The target is a DUF4410 domain-containing protein from Gammaproteobacteria: MKRSFGLITLLSLFMLAGCATTPADVAGAGTQLETRQIQTREYDTLDKAMTMRSVIATLQDLGFTIDQADAELGTVTATRLHEYTMRMTVTVVQKEGRRISVRANARVGENSVTDANTYQDFFVVLDKAMFLTLHKVD

The starting binder is a nanobody (VHH): QVQLVESGGGLVRTGGSLRLSCAASGSTLGSNNVKWYRQAPGLQREWIATITPRFRNYYASSVEGRFTGSRENEETVYLYLNNLEPEDTAVYYCEVFDMETLGNYWGQGTQVTVSS

Backbone model:
Amino acid sequence: MKRSFGLITLLSLFMLAGCATTPADVAGAGTQLETRQIQTREYDTLDKAMTMRSVIATLQDLGFTIDQADAELGTVTATRLHEYTMRMTVTVVQKEGRRISVRANARVGENSVTDANTYQDFFVVLDKAMFLTLHKVD
Amino acid sequence: QVQLVESGGGLVRTGGSLRLSCAASGSTLGSNNVKWYRQAPGLQREWIATITPRFRNYYASSVEGRFTGSRENEETVYLYLNNLEPEDTAVYYCEVFDMETLGNYWGQGTQVTVSS
Repeated sequence: MKRSFGLITLLSLFMLAGCATTPADVAGAGTQLETRQIQTREYDTLDKAMTMRSVIATLQDLGFTIDQADAELGTVTATRLHEYTMRMTVTVVQKEGRRISVRANARVGENSVTDANTYQDFFVVLDKAMFLTLHKVD
Repeated sequence: QVQLVESGGGLVRTGGSLRLSCAASGSTLGSNNVKWYRQAPGLQREWIATITPRFRNYYASSVEGRFTGSRENEETVYLYLNNLEPEDTAVYYCEVFDMETLGNYWGQGTQVTVSS
């Protein structure tokens, strides 16, 4: 009889351990902040039109279909249907001091993509396109 | 104004092959993706291939390994349809987003019919 109380106590401790404020809550917030930091890159240029063309070329090279491009707003929307449907919105904003900011936001269904690799893949290709364009490498 | 014309469709037996072409006037295809779609009777239009200007091509799983795209020149892209099945019967369209006009353009389509 006294050994049975030990088992119940162990089960209760196991249940209490599952109720604590978990690293998942903190990790979720930290992951979201990290994702926002990787969604933006700045380039040392004043040429918004060239940047827009590089963004469009990058999206196309990654298999996206361009849905809309608006040169005045600096926005490009695109959809990739390979494997699953991903929607990408890229915003190009001219900033002070000879800089242009490019921000990417990817969605699958109604969910924002928080995976860093998705944004890294986009920006690796964009960086190469921007570098070649700005430095006119043959 | 960009115009696209598909051609090369026709009637073919199961297991046969066709070569479709997408020809442009009023612009070039050399710097633009060429996308291929098909629409079977009573179904929604289906993306099947993207032929990129400089990178690899992308294919829907339903056609990968059987369909192959290539660029002939600045004005023409081909889609080779191999090992055709009756389920491949559809009107095939090409589509381009033209970077000069910032617009989407479609051809009128070419019919592919695969008989048993």

The target site comprises a helical stretch (Met52 to Leu62), a turn at Gly63, a strand (Thr65 to Ala69) and a nearby loop bearing Leu81 and His82. Initially, the binder's CDR1 meets target Gln60 and Thr65, CDR2 meets target Asp61 to Gly63 and His82, and CDR3 covers target Arg53, Ile56 and Ile66. Numbering is sequential along each chain, not by an antibody scheme. All structures and effects described here are computational predictions assessed at the interface, not measurements.

## Trial 1

The binder takes two substitutions, proline 53 to isoleucine and phenylalanine 97 to isoleucine. The proline grazes target Asp61, and the phenylalanine rests on target Ile56 and Ile66. The variant is a far poorer predicted binder, with no reliable pose. Either lost CDR2 rigidity or reduced hydrophobic cover could be responsible.

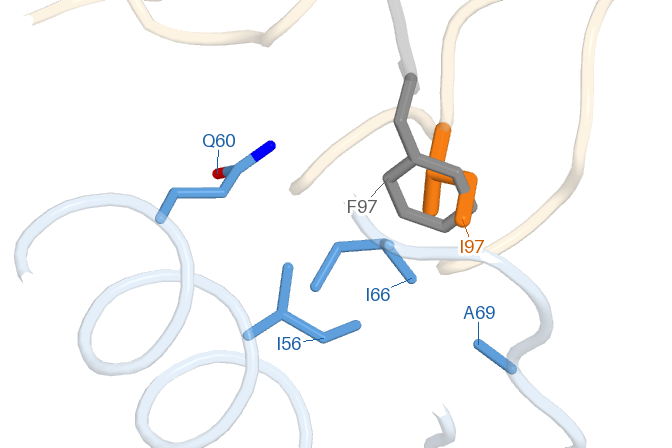
Phenylalanine 97 (gray) to isoleucine (orange), with target Ile56, Gln60, Ile66 and Ala69 (blue). Dashes in these pictures mark polar contacts in a single prediction; the text counts only contacts that most of the models share.

## Trial 2

Phenylalanine 97 to isoleucine is now paired with tyrosine 59 to methionine, at a CDR2 residue that only brushes target His82. Binding is predicted to be weaker than at the start, and the pose is uncertain. The shared loss of the Phe97 ring is a plausible cause, though it is not tested alone.

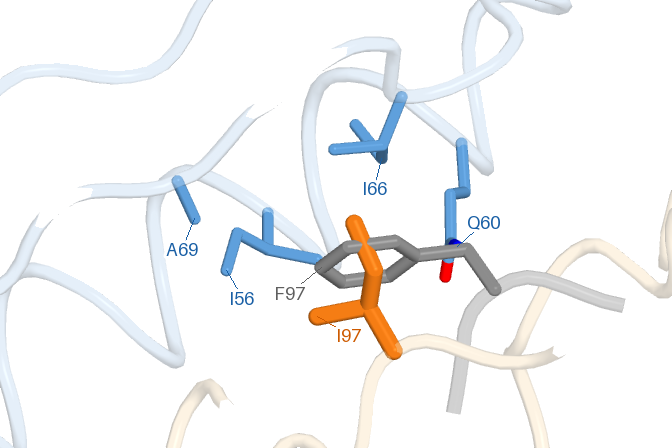
Phenylalanine 97 to isoleucine, near target Ile56 and Ile66.

## Trial 3

Threonine 50 to tyrosine changes a CDR2 residue with no stable target contact. This design is expected to be a stronger binder and is carried forward. Binder Tyr50 lies against target Gly63 and Thr65, while binder Phe97 gains target Ala69. The larger side chain probably spans a gap that threonine cannot.

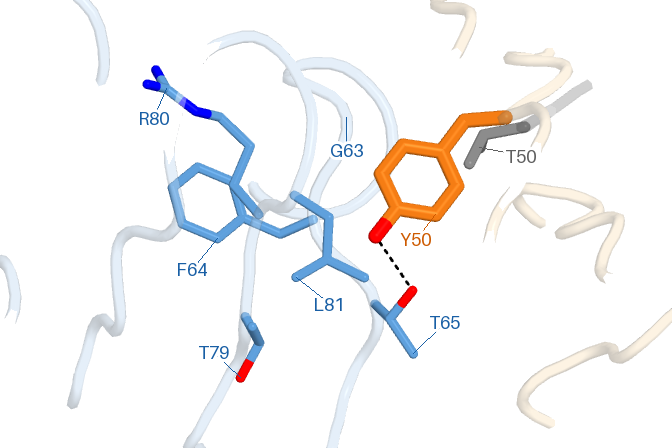
Threonine 50 to tyrosine, near target Gly63, Thr65 and Leu81.

## Trial 4

Tyrosine 58 to aspartate replaces a CDR2 ring that contacts target Gly63 and His82. By the model, the variant is less likely to bind. The aspartate hydrogen-bonds to the backbone and side chain of target His82, but these bonds apparently do not compensate for losing the ring's surface and introducing a charge.

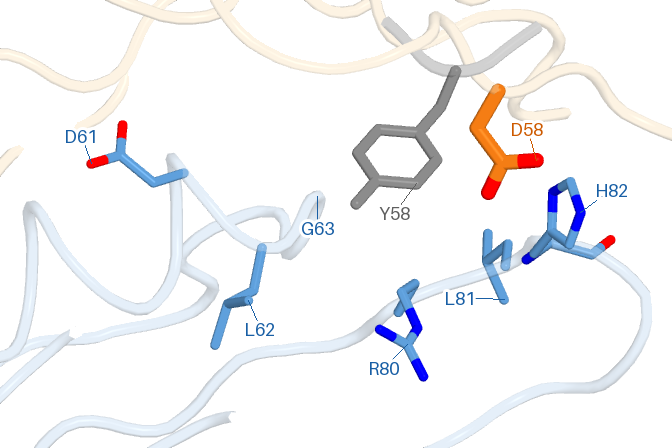
Tyrosine 58 to aspartate, near target Gly63 and His82.

## Trial 5

Threonine 52 to leucine and tyrosine 59 to leucine both alter CDR2. The threonine skims target Gln60, and the tyrosine has no persistent contact. The result is a better predicted binder, and both substitutions are kept.

The pose shifts, placing binder Leu52 against target Gly63, Phe64 and Thr65, while binder Tyr50 and Tyr58 lose their packing against that glycine. Binder Asn33 trades its hydrogen bond with the target Gln60 backbone for bonds to that residue's side chain and the target Ile66 backbone. Binder Leu59 makes no lasting contact, so Leu52 is the likelier contributor, although their effects are not separated.

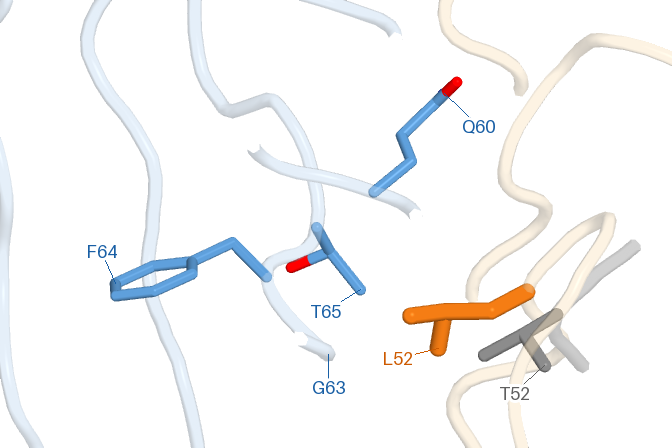
Threonine 52 to leucine, with the old binder superposed on the new pose, near target Gly63, Phe64 and Thr65.

## Trial 6

Methionine 99 to phenylalanine alters a CDR3 contact with target Ile56. The variant is predicted to bind far more weakly and cannot be placed reliably. A rigid ring may not fit where flexible methionine does.

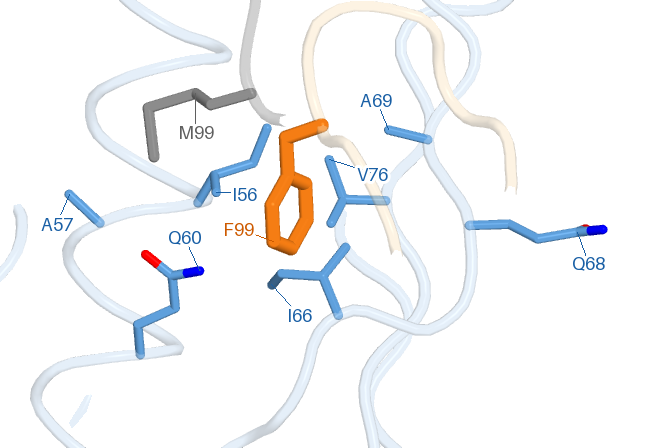
Methionine 99 to phenylalanine, overlaid on the earlier pose, near target Ile56 and Gln60.

## Trial 7

Tyrosine 58 to asparagine replaces a ring now in light contact with target Gly63, Arg80, Leu81 and His82. This is a poorer predicted binder. The asparagine only brushes target Leu81 and His82, and binder Arg54 loses a hydrogen bond to target Gln60. A short polar side chain again seems unable to replace the ring.

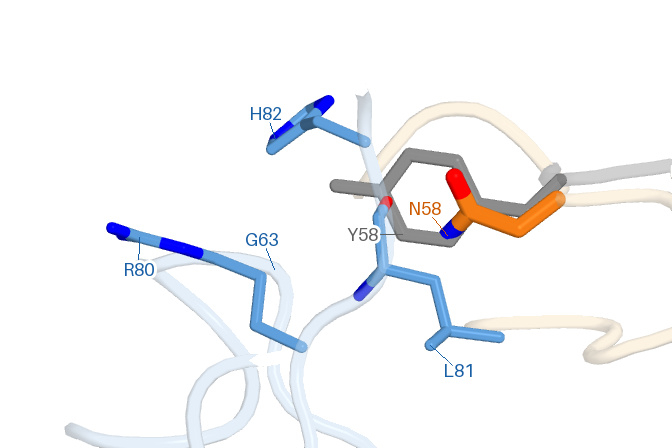
Tyrosine 58 to asparagine, near target Leu81 and His82.

## Trial 8

Asparagine 33 to glutamine in CDR1 accompanies methionine 99 to valine in CDR3. The asparagine hydrogen-bonds to target Gln60 and the Ile66 backbone and lies against Thr65 and Ile66; the methionine touches target Ile56. The variant is predicted to bind more tightly and becomes the best design so far.

Glutamine preserves the asparagine's contacts, and valine meets target Arg53 as well as Ile56. The longer amide may bond with better geometry, or the compact valine may sit better against the helix; neither is isolated.

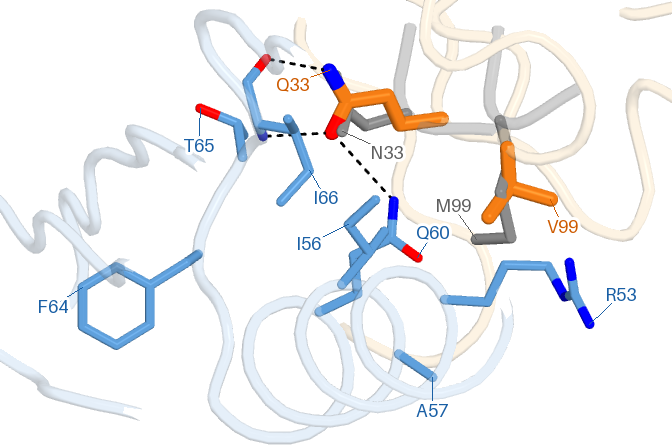
Asparagine 33 to glutamine and methionine 99 to valine, near target Arg53, Ile56, Gln60 and Ile66.

## Trial 9

Tyrosine 50 to glutamine is combined with proline 53 to leucine. The tyrosine now covers target Thr65 and Leu81, and the proline rests on target Gln60. The model makes this variant much less likely to bind and gives no dependable pose. Lost aromatic packing, a looser CDR2, or both could explain this.

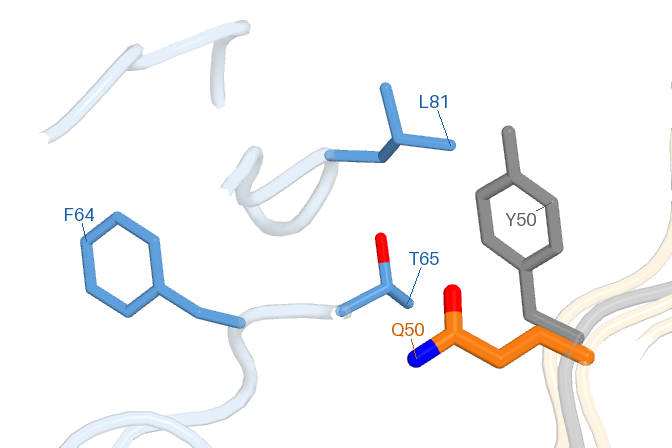
Tyrosine 50 to glutamine, overlaid on the earlier pose, near target Thr65 and Leu81.

## Trial 10

The substitutions are glutamine 33 to serine and leucine 102 to tryptophan. The glutamine bridges target Gln60 and Ile66, while the CDR3 leucine contacts target Met52, Ala69 and Ala71. A much weaker binder is expected.

Serine still bonds to target Gln60 but loses Ile66, and binder Tyr58 loses a hydrogen bond to the target Gly63 backbone. Tryptophan adds contacts with target Arg53 and Ile56. These may fail to offset the lost backbone bonds, or its bulk may itself be unfavorable.

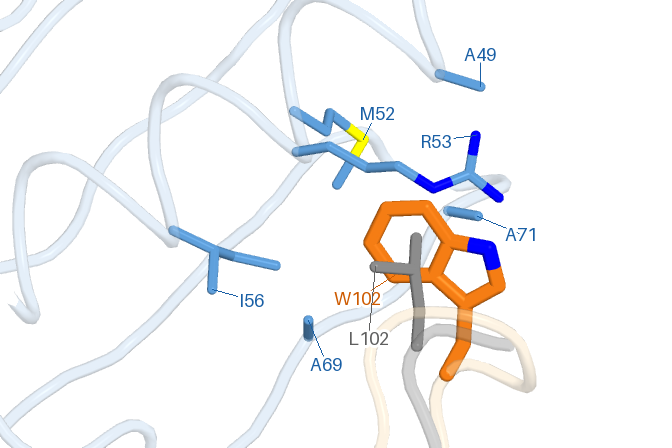
Leucine 102 to tryptophan, near target Met52, Arg53, Ile56 and Ala69.

## Trial 11

Phenylalanine 97 to leucine and leucine 102 to threonine change CDR3 residues that together cover target Met52, Ile56, Ile66, Ala69 and Ala71. The variant is a far poorer predicted binder, and its placement is unresolved. Two smaller side chains, one of them polar, probably cover this hydrophobic patch inadequately.

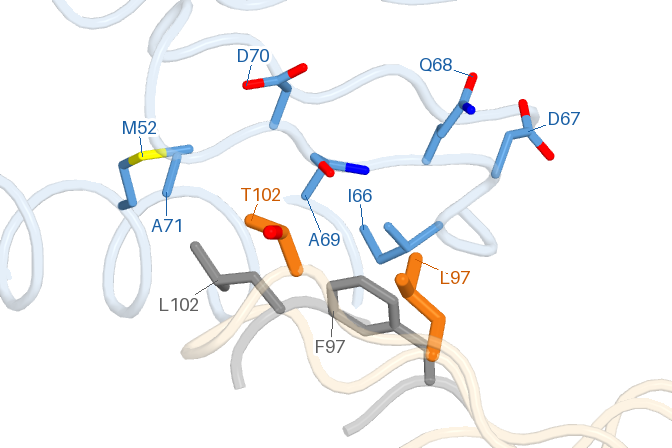
Phenylalanine 97 to leucine and leucine 102 to threonine, overlaid on the earlier pose, near target Met52, Ile66 and Ala69.

## Trial 12

Arginine 56 to lysine in CDR2 joins phenylalanine 97 to leucine. The arginine hydrogen-bonds to target His82, and the phenylalanine touches target Ile56, Ile66 and Ala69. Weaker binding is predicted. Lysine keeps the hydrogen bond, but leucine retains only target Ile66. Binder Tyr58 gains target Thr65, while binder Lys35 loses its salt bridge to target Asp67. Reduced packing and the lost bridge are plausible causes.

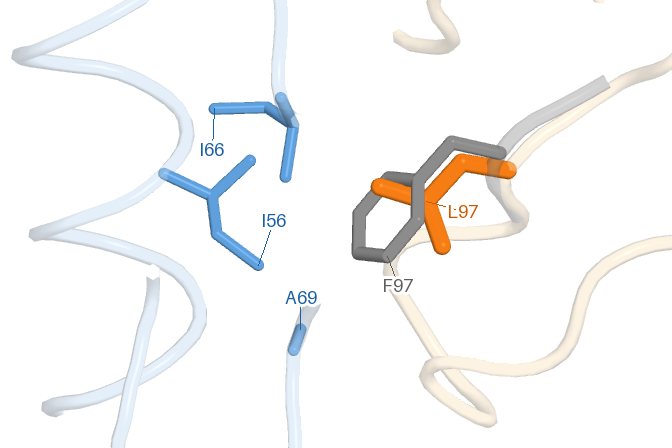
Phenylalanine 97 to leucine, near target Ile56, Ile66 and Ala69.

## Trial 13

Leucine 52 to tyrosine is made with phenylalanine 97 to tyrosine. The leucine sits on target Gly63 and Thr65, and the phenylalanine on the hydrophobic patch. By the model, binding is far less likely, and no clear pose emerges. Crowding at the turn or burial of a hydroxyl in the patch may be responsible.

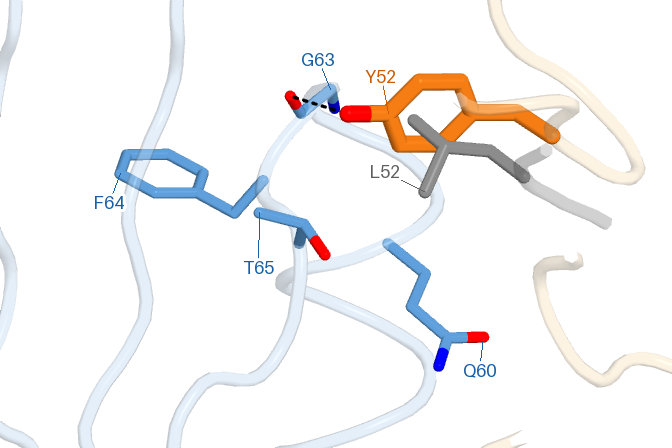
Leucine 52 to tyrosine, near target Gly63 and Thr65.

## Trial 14

Tyrosine 58 to phenylalanine removes the hydroxyl from a residue that hydrogen-bonds to the target Gly63 backbone and contacts Leu81 and His82. Predicted binding is essentially unchanged, and tyrosine is retained. Phenylalanine keeps only the target His82 contact, suggesting that the ring matters more than the hydrogen bond.

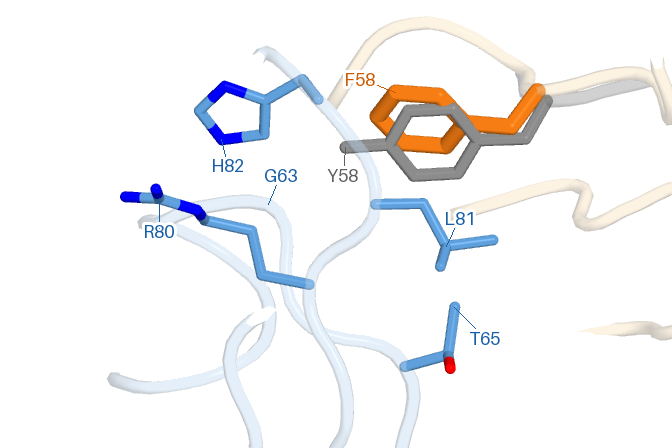
Tyrosine 58 to phenylalanine, near target Gly63, Leu81 and His82.

## Trial 15

Glutamine 33 to phenylalanine replaces the amide linking target Gln60 to the Ile66 backbone. The variant is expected to be a much weaker binder and lacks a trustworthy pose. The ring cannot make these hydrogen bonds and probably crowds the strand.

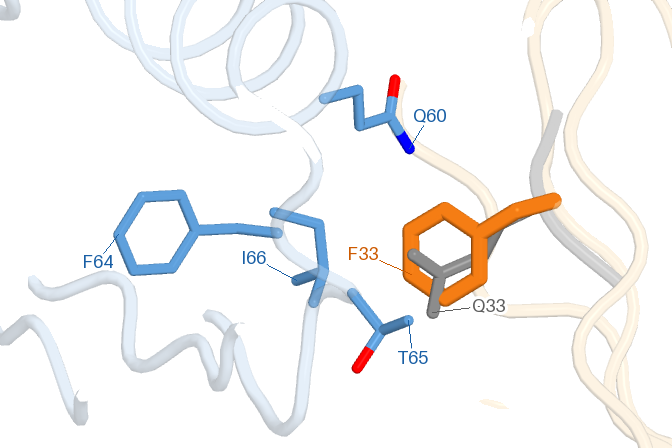
Glutamine 33 to phenylalanine, overlaid on the earlier pose, near target Gln60 and Ile66.

## Trial 16

Tyrosine 50 to arginine exchanges the ring lying on target Thr65 and Leu81. The design is predicted to bind far more weakly, with no well-defined pose. Length alone seems insufficient here, and this uncharged surface probably accommodates a buried charge poorly.

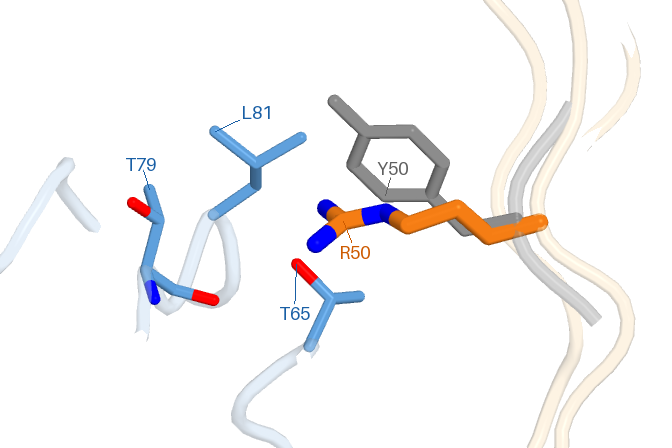
Tyrosine 50 to arginine, overlaid on the earlier pose, near target Thr65 and Leu81.

## Trial 17

Arginine 56 to lysine is paired with phenylalanine 97 to proline, at the binder's contacts with target His82 and the hydrophobic patch, respectively. This is a much poorer predicted binder. Lysine keeps its hydrogen bond, but proline merely grazes target Gln60. Binder Lys35 loses its bonds to target Ile66 and Asp67, and target Thr65 contacts binder Tyr58 instead of Leu52. Proline probably both uncovers the patch and distorts the base of CDR3.

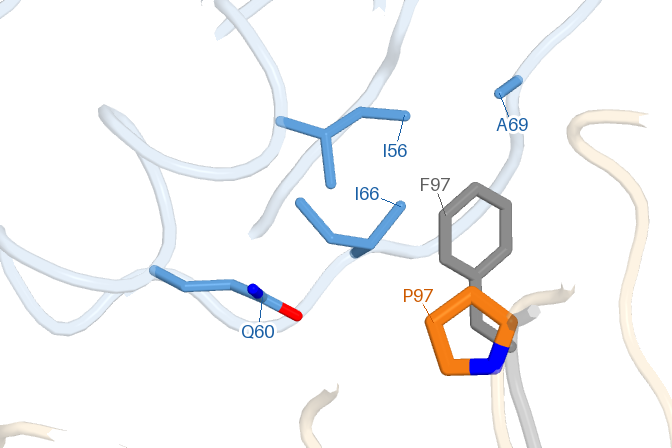
Phenylalanine 97 to proline, near target Ile56, Gln60 and Ile66.

## Final design

The best design overall comes from trial 8: QVQLVESGGGLVRTGGSLRLSCAASGSTLGSNQVKWYRQAPGLQREWIAYILPRFRNYLASSVEGRFTGSRENEETVYLYLNNLEPEDTAVYYCEVFDVETLGNYWGQGTQVTVSS

It carries Gln33, Tyr50, Leu52, Leu59 and Val99, and is a far better predicted binder than the start, with a confidently modelled interface.

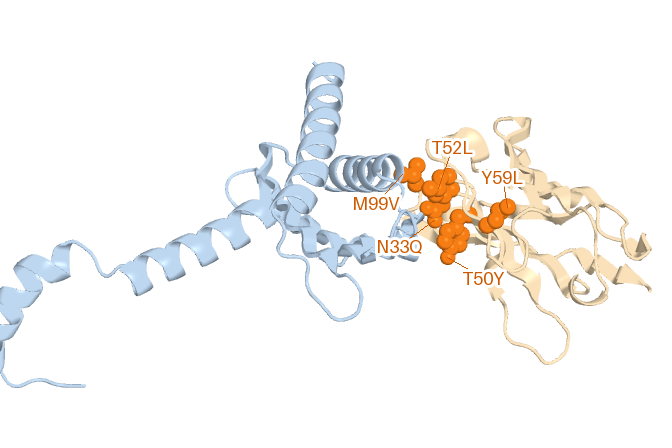
The final complex, with the target pale blue, the binder pale orange and substituted side chains as orange spheres.

The predictions favor hydrophobic cover of target Met52, Ile56, Ile66 and Ala69, supplied by binder Phe97, a compact Val99 and Leu102. Along the target strand they favor polar partners: an amide at binder position 33 bridges target Gln60 and the Ile66 backbone, and binder Lys35 pairs with target Asp67. In CDR2 they favor Tyr50 and Leu52 over target Thr65 and an aromatic residue 58 beside target His82. Binder Arg54 also forms a salt bridge with target Asp61, though it is never varied.

The clearest things to avoid in the binder are phenylalanine at 33 or 99, arginine at 50 and short polar residues at 58. Every variant replacing Phe97 is also a poorer predicted binder, although each carries a second substitution.